User: The target is a GIY-YIG nuclease family protein from Enterococcus: MNPNKEFLKNKANALPEKPGVYLMKDQHNEVLYVGKAKSLKQRVVSYFRKNQQHANKVLRLVYNVVDFETIETDTELDALLLECRLIQAFHPIYNRQMNHSANYCFVDLTNHSFTITQTPQIGSYGPFRQTKNCLCCFNYCQKRFNCRLSTN
The starting minibinder is: SSIKTLLEQMAEAVQEFIDKAKDPKHKKDLERYYKKMEKVLKEGDEEEYKEVFVEAFITMMYVSN

The two are predicted to dock like this:
């Protein structure tokens, strides 16, 4: 379907098996999606493999991608932090469309409040995979700070 | 009532996680991030305070998994 798919697959196969972030781009060099990986090669190749079954939103992303960039990081934590920063900088359309799962949360921060939410808005940090540890860390901070933190 | 005050409080929380950390890799991650928080508190602006506050929270969640 994507006329660039063979080029993209070949480029992805040359990636290192290192942690990092990837930026999927359209024909205008606009960033469509930012993702992170434990292994850049394994994650990016999986988007362009023949006969890969993808959800409809992922199929729309793959259809529009003409190139990608990667940034290798030293650790998985650094990839996670960099992903968050790049999503905040670019607000990519496919990150917004893919973030409607109940298993994800977002963080809103102002000068006066820190909020965990499942309903992202412009400026929200995330998505973060919602776990009991996310709620435990939030409750710890709320108790510790006595508090300027809230939940929705 | 300022984001700088919130970041100072978050730095105290990160220090408590460092003190209680049992996994050396998690402790190293927390300590590295604490140094970044100190630098931003000395040299940063309000946007950097917000960014580092959120990143500290993410780091605490990551080491808690």
């Amino acid at each position: 379907m994507n006329p660039n798919k063979e080029f993209l697959k070949n480029k992805a196969n040359a990636l290192p098996e290192k942690p990092g972030v990837y930026l999927m781009k359209d024909q205008h060099n606009e960033v469509l999606y930012v993702g992170k990986a434990k292994s850049l090669k394994q994650r990016v190749v999986s988007y362009f493999r023949k006969n890969q079954q993808h959800a409809n939103k992922v199929l729309r992303l793959v259809y529009n991608v003409v190139d990608f960039e990667t940034i290798e990081t030293d650790t998985e934590l650094d990839a996670l932090l960099l992903e968050c920063r790049l999503i905040q900088a670019f607000h990519p359309i496919y990150n917004r469309q893919m973030n409607h799962s109940a298993n994800y949360c977002f963080v809103d921060l102002t000068n006066h409040s820190f909020t965990i939410t499942q309903t992202p808005q412009i400026g929200s940090y995330g998505p973060f995979r919602q776990t009991k540890n996310c709620l435990c860390c939030f409750n710890y901070c709320q108790k510790r700070f006595n508090c300027r933190l809230s939940t929705n | 009532s300022s984001i700088k005050t919130l970041l100072e409080q978050m730095a105290e929380a990160v220090q408590e996680f460092i003190d209680k950390a049992k996994d050396p890799k998690h402790k190293k991650d927390l300590e590295r991030y604490y140094k970044k928080m100190e630098k931003v508190l000395k040299e940063g602006d309000e946007e950097e305070y917000k960014e580092v506050f959120v990143e500290a929270f993410i780091t605490m969640m990551y080491v808690s998994n």
Where do they meet?

Advisor: The binder's first helix lies along the target's Tyr140, Arg144 and Phe145. Its third covers a hydrophobic patch including Leu109, Phe114 and Phe138, and reaches Leu77 and Leu81 alongside its second. All structures and affinity changes here are computed, and none is confirmed by measurement.

Each swap changes a binder residue, and the partners it touches are the target's. Each design is compared with the parent, the best so far.

User: What about leucine 6 to lysine and glutamine 9 to leucine? Leu6 grazes Thr110 and Asn111, and Gln9 rests on Phe145.

Advisor: Predicted affinity is about unchanged, so the parent stays. Lys6 hydrogen-bonds to Asn111's backbone and Leu9 keeps Phe145, with no net benefit.

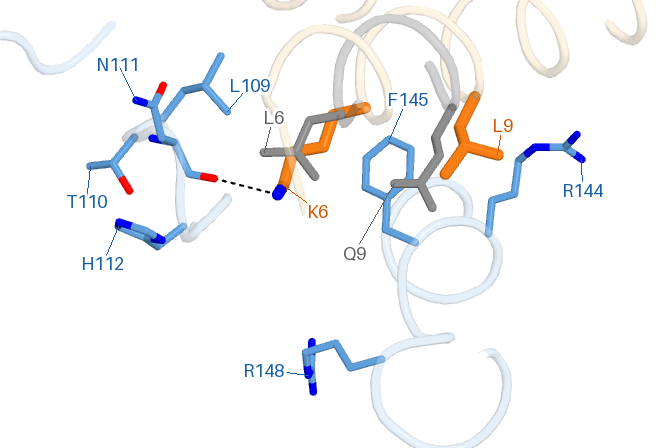
Leucine 6 to lysine and glutamine 9 to leucine near Asn111 and Phe145, with old side chains gray, new ones orange and target residues blue. The close-ups each come from a single predicted structure, whose polar contacts are dashed; only those that persist from model to model count as bonds in the text.

User: Glutamate 12 to leucine and asparagine 65 to alanine? Glu12 forms a salt bridge with Arg144, and Asn65 hydrogen-bonds to Asn133.

Advisor: Predicted affinity holds steady, and the parent stands. Both links dwindle to glancing contact, so neither seems essential here.

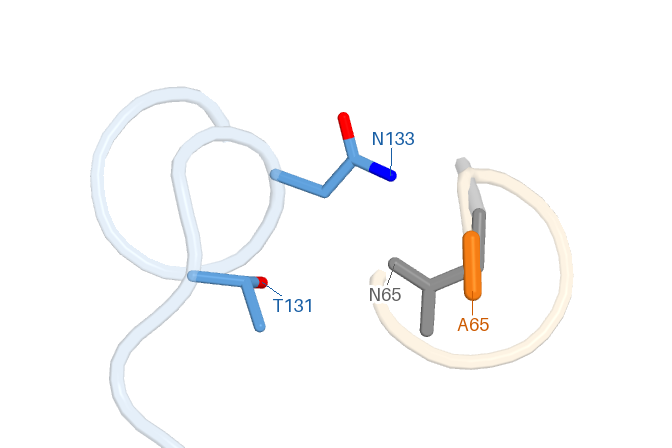
Asparagine 65 to alanine near Thr131 and Asn133.

User: Glutamine 9 to serine, at Phe145, and glutamate 16 to methionine, where Glu16 bonds with Tyr140 and Arg144?

Advisor: The parent remains, as predicted affinity hardly moves. Ser9 hydrogen-bonds to Arg144 and Arg148, perhaps offsetting the bonds Met16 gives up.

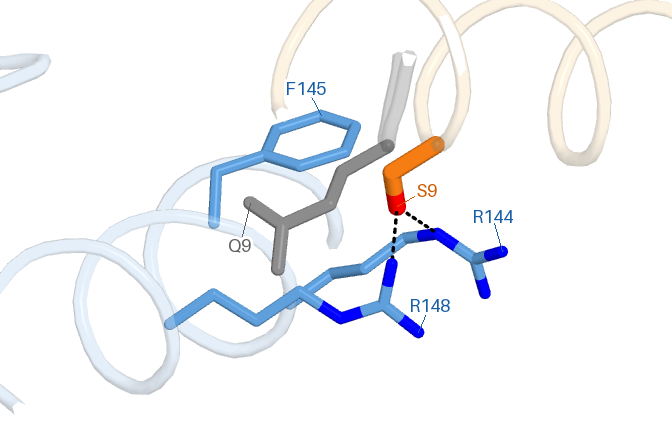
Glutamine 9 to serine near Arg144, Phe145 and Arg148.

User: Alanine 13 to valine and glutamate 51 to glutamine? Ala13 touches Tyr140, while Glu51 skims Arg85 and Tyr125.

Advisor: Predicted affinity increases, making this the parent. Val13 adds Arg144 and Phe145, and Gln51 settles against Arg85. Fuller packing may explain it, though either swap could be responsible.

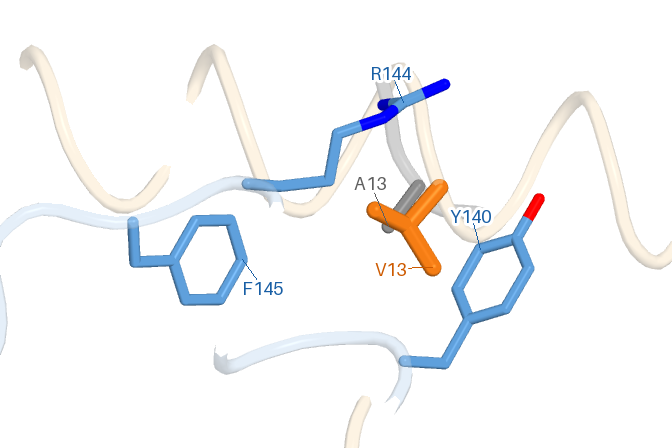
Alanine 13 to valine near Tyr140, Arg144 and Phe145.

User: Glutamine 9 to leucine, at Phe145, with valine 54 to alanine, at Tyr125?

Advisor: Both carry forward, because predicted affinity increases. Leu9 extends to Arg148 and Leu149, and Ala54 adds Val107, possibly letting the helix sit closer. Leu9 brought no gain alongside Lys6, so context may matter.

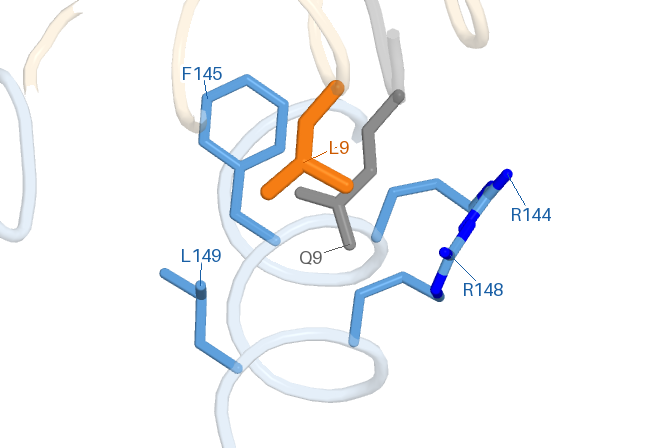
Glutamine 9 to leucine near Phe145, Arg148 and Leu149.

User: Arginine 32 to serine and methionine 61 to phenylalanine? Arg32 pairs with Asp78, and Met61 touches Phe128, Thr131, Asn133 and Cys134.

Advisor: Predicted affinity decreases sharply, so both are dropped. Ser32 loses the salt bridge, while Phe61 trades Thr131 and Asn133 for Cys137 and Phe138. The lost charge pair or the rigid ring could be the cost.

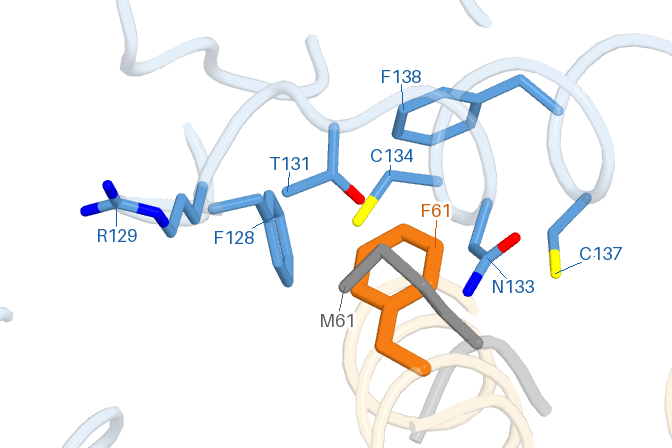
Methionine 61 to phenylalanine near Phe128, Cys134 and Phe138.

User: Tyrosine 62 to valine and asparagine 65 to glutamine? Tyr62 hydrogen-bonds to Glu76 and covers Leu77 and Leu80, while Asn65 brushes Asn133.

Advisor: Predicted affinity stays level, leaving the parent in place. Val62 scarcely reaches the leucines and Gln65 meets Thr131, so this end seems tolerant.

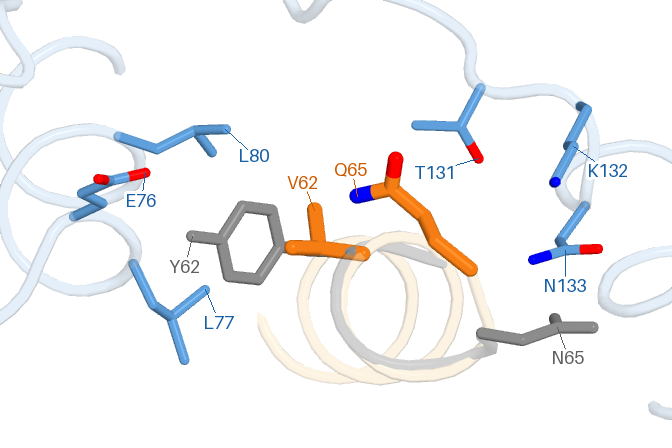
Tyrosine 62 to valine and asparagine 65 to glutamine near Leu77, Leu80 and Thr131.

User: Methionine 10 to leucine and phenylalanine 53 to alanine? Met10 touches Cys141 and Phe145, and Phe53 touches Leu109, Phe114 and Phe145.

Advisor: Predicted affinity decreases, and neither is kept. Leu10 retains only Cys141 and Ala53 barely reaches Leu109, probably leaving a hydrophobic gap.

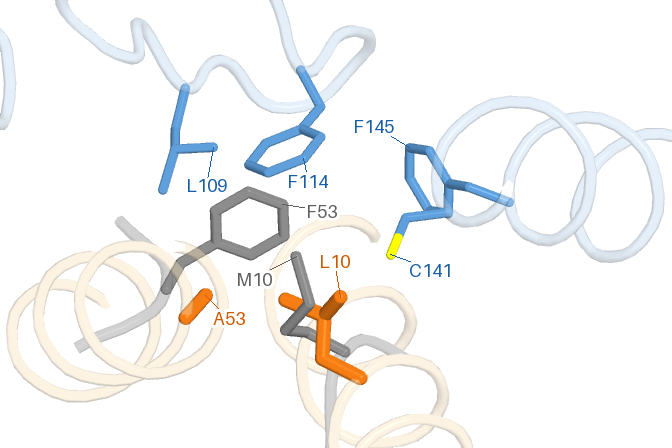
Phenylalanine 53 to alanine and methionine 10 to leucine near Leu109, Phe114 and Phe145.

User: Glutamine 51 to glutamate, at Tyr125, and threonine 59 to valine, at Leu77?

Advisor: A large decrease in predicted affinity leaves the parent standing. Glu51 gains a salt bridge with Arg85 and Val59 adds Leu81, which doesn't explain it. The binder's Glu55 does lose its hydrogen bond to Tyr125, perhaps disturbed by the nearby negative charge.

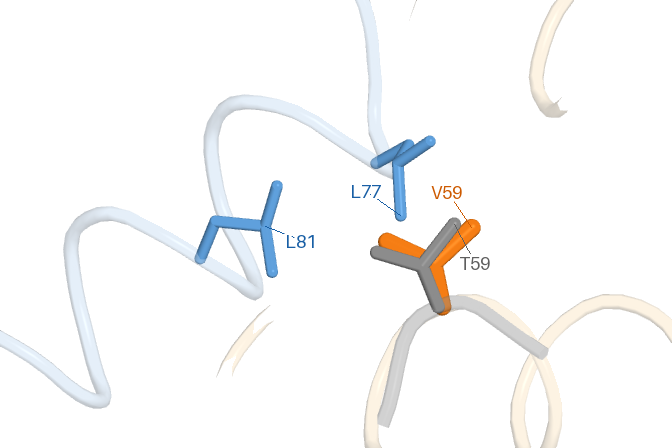
Threonine 59 to valine near Leu77 and Leu81.

User: Phenylalanine 53 to serine, in its hydrophobic cluster, and glutamate 55 to tryptophan? Glu55 touches Leu81 and bonds with Arg85 and Tyr125.

Advisor: Predicted affinity decreases steeply, and the parent stays. Ser53 loses Phe114 and Phe145, and Trp55 replaces polar bonds with packing. Both designs that shrink position 53 suffer, suggesting its ring matters.

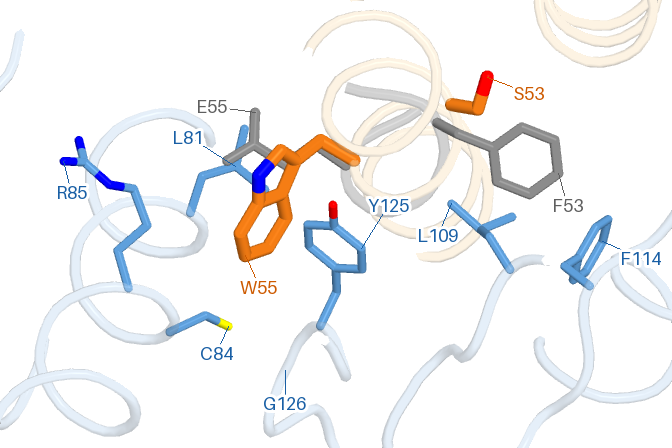
Glutamate 55 to tryptophan and phenylalanine 53 to serine near Arg85, Leu109, Phe114 and Tyr125.

User: Serine 1 to tryptophan and lysine 50 to leucine? Ser1 hydrogen-bonds to Asn111's backbone, and Lys50 lies on Leu109.

Advisor: Both are discarded, since predicted affinity decreases greatly. Trp1 reaches His112 and Leu149, and Leu50 adds Tyr125. However, the binder's Ile3 and Leu6 lose contacts, so the bulky ring may displace the helix tip.

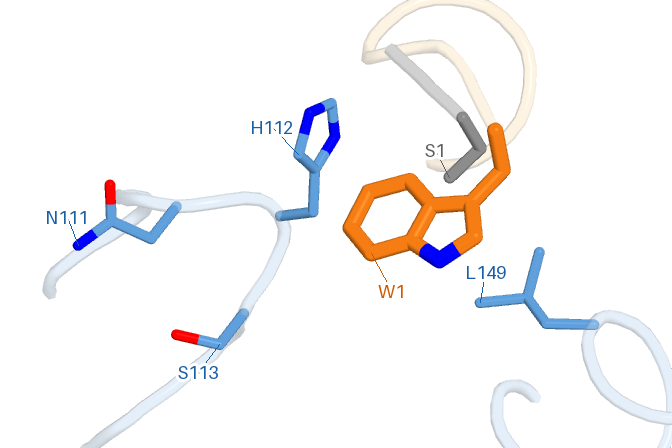
Serine 1 to tryptophan near Asn111, His112 and Leu149.

User: Leucine 6 to glutamine and glutamine 51 to glutamate? Leu6 now touches Leu109, His112, Ser113 and Phe145, and Gln51 touches Tyr125.

Advisor: Predicted affinity decreases a great deal, so the parent holds. Gln6 keeps only Leu109, and Glu51 has no lasting partner. Lost packing may contribute, and the repeat casts suspicion on Glu51.

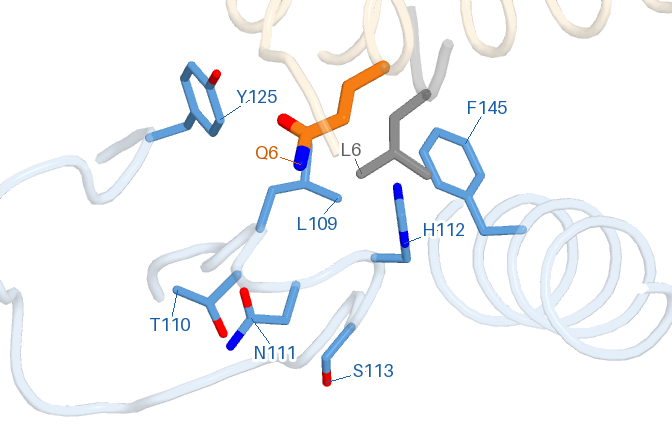
Leucine 6 to glutamine near Leu109, His112 and Phe145.

User: Leucine 9 to methionine and glutamate 16 to arginine? Leu9 spans Phe145, Arg148 and Leu149, while Glu16 bonds with Tyr140 and Arg144.

Advisor: Neither survives, as predicted affinity decreases. Met9 shifts to Arg144 and Phe145. Arg16 keeps the Tyr140 bond but probably repels Arg144.

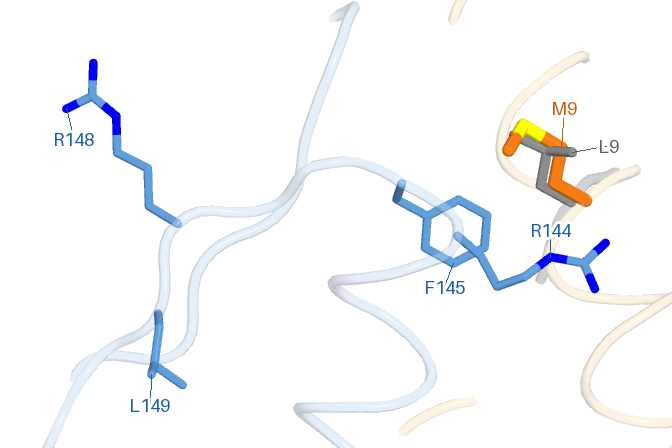
Leucine 9 to methionine near Arg144, Phe145, Arg148 and Leu149.

User: Threonine 59 to tyrosine, at Leu77, and asparagine 65 to glutamate, at the fringe of Asn133?

Advisor: Predicted affinity decreases, and the parent is retained. Tyr59 adds Leu81 and Glu65 meets Thr131, so the contacts offer no clear reason.

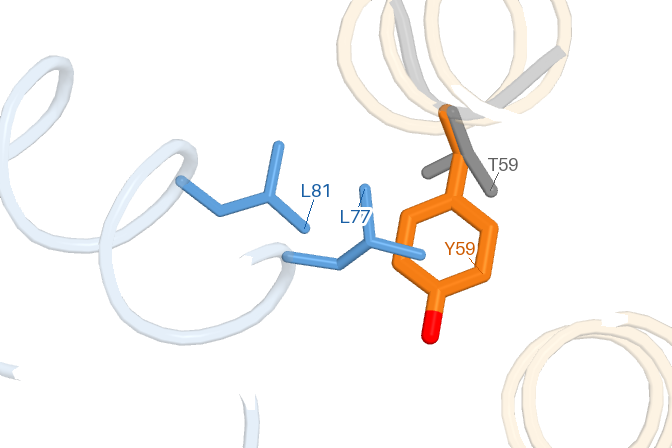
Threonine 59 to tyrosine near Leu77 and Leu81.

User: Tyrosine 33 to leucine and glutamate 46 to tryptophan? Tyr33 leans on Leu81, and Glu46 grazes Asn111.

Advisor: The decrease in predicted affinity is large, so both go. Trp46 meets Asn111, but Leu33 loses contact, perhaps being too short to reach Leu81.

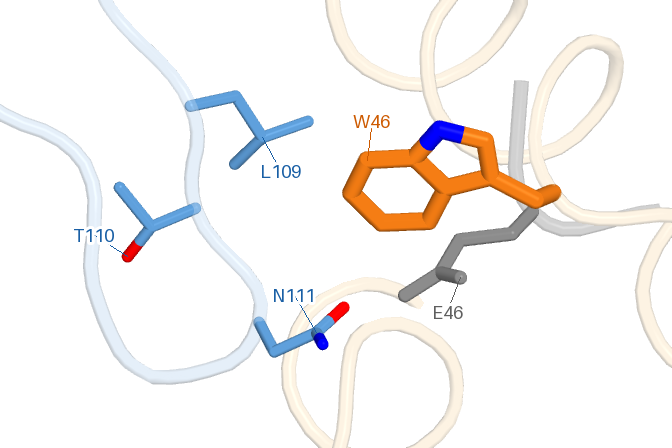
Glutamate 46 to tryptophan near Leu109, Thr110 and Asn111.

User: Threonine 59 to tyrosine, at Leu77, with serine 64 to leucine? Ser64's backbone hydrogen-bonds to Asn133.

Advisor: Predicted affinity decreases heavily, and the parent stays. Tyr59 keeps Leu77, while Leu64 exchanges Asn133 for Cys136 and Cys137. The extra bulk may shift the helix.

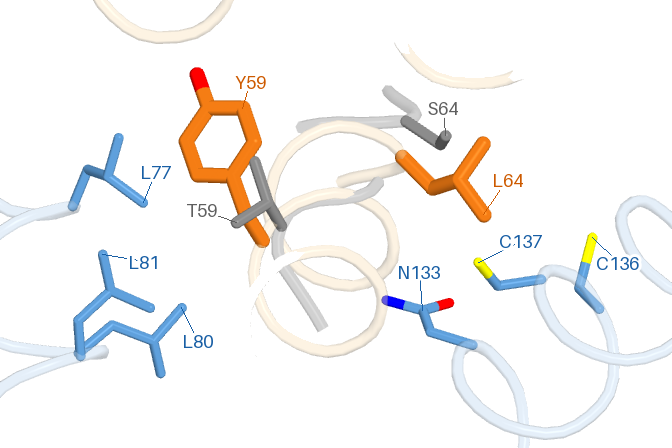
Serine 64 to leucine and threonine 59 to tyrosine near Leu77, Asn133 and Cys137.

User: Glutamate 12 to lysine and lysine 36 to glutamine? Glu12 pairs with Arg144 and Arg148, and Lys36 has no steady partner.

Advisor: With a decrease in predicted affinity, neither is adopted. Gln36 also lacks a partner, and Lys12 puts positive charge beside Arg148. Leucine was tolerated here earlier, so repulsion is a likely cause.

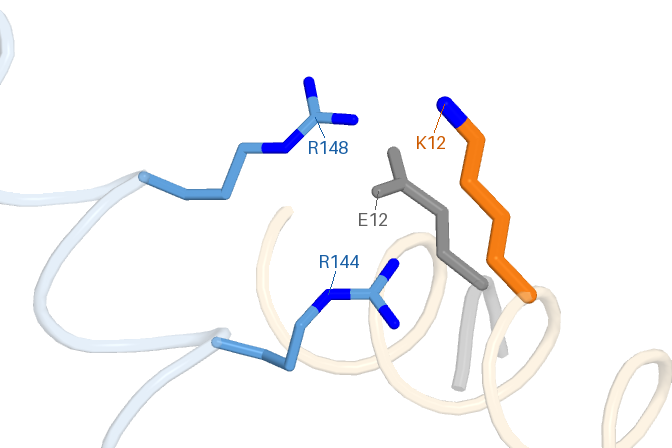
Glutamate 12 to lysine near Arg144 and Arg148.

User: Valine 13 to leucine and glutamate 16 to tyrosine? Both old residues contact Tyr140 and Arg144.

Advisor: Predicted affinity decreases sharply, leaving the parent unchanged. Leu13 trades Arg144 for Cys137, and Tyr16 only skims Tyr140. Methionine 16 was tolerated without the salt bridge, so crowding may matter more.

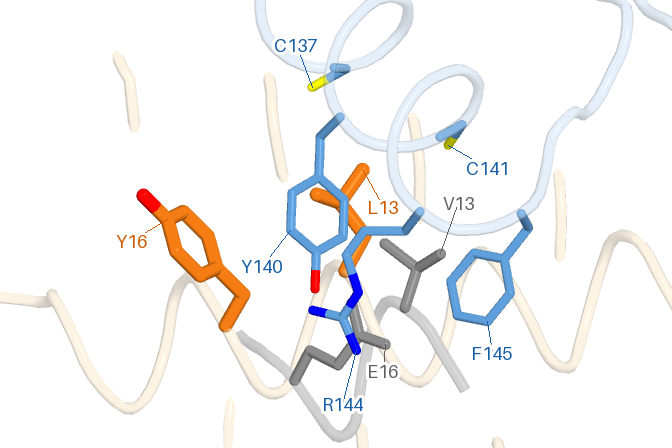
Valine 13 to leucine and glutamate 16 to tyrosine near Cys137, Tyr140 and Arg144.

User: Leucine 6 to methionine and phenylalanine 57 to isoleucine? Leu6 touches Leu109, His112, Ser113 and Phe145, and Phe57 touches Phe114, Ile116, Cys134, Cys137 and Phe138.

Advisor: Predicted affinity increases, and this becomes the parent. Met6 keeps all but Leu109, and Ile57 sits against Val107, Phe114 and Phe138. The binder's Met10 gains Phe114 and its Val13 gains Phe145, hinting at a closer fit, though neither swap is isolated.

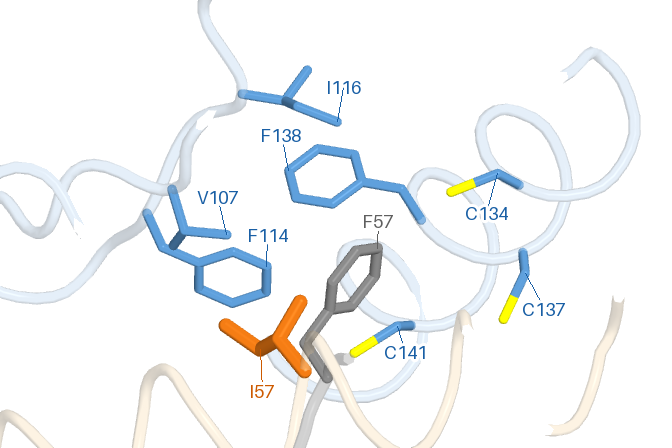
Phenylalanine 57 to isoleucine near Val107, Phe114 and Phe138.

User: Which design is best overall?

Advisor: That one, with a confidently modelled interface and a large increase in predicted affinity over the start. It carries Met6, Leu9, Val13, Gln51, Ala54 and Ile57: SSIKTMLELMAEVVQEFIDKAKDPKHKKDLERYYKKMEKVLKEGDEEEYKQVFAEAIITMMYVSN

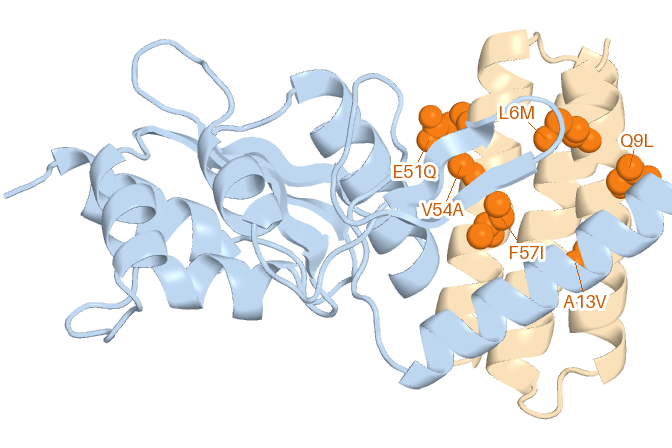
The final complex, with the target pale blue, the binder pale orange and changed side chains as orange spheres.

User: What does this target want from a binder?

Advisor: The predictions favor a fitted hydrophobic core, though paired swaps make individual credit uncertain. Around the target's Phe114 and Phe145, they favor binder Met6, Leu9, Met10, a compact Val13 and an aromatic Phe53. Small Ala54 suits the target's Tyr125, while branched Ile57 and flexible Met61 suit its Phe138.

At the rim, they favor binder Tyr33 against Leu81, neutral Gln51 and acidic Glu55 near Arg85, and glutamates 12 and 16 facing Arg144 and Arg148. Positions 62 and 65 appear more forgiving. They disfavor positive charge at 12 or 16, shrinking 53, glutamate at 51, and extra bulk at 1, 59 or 64, even when it adds contacts.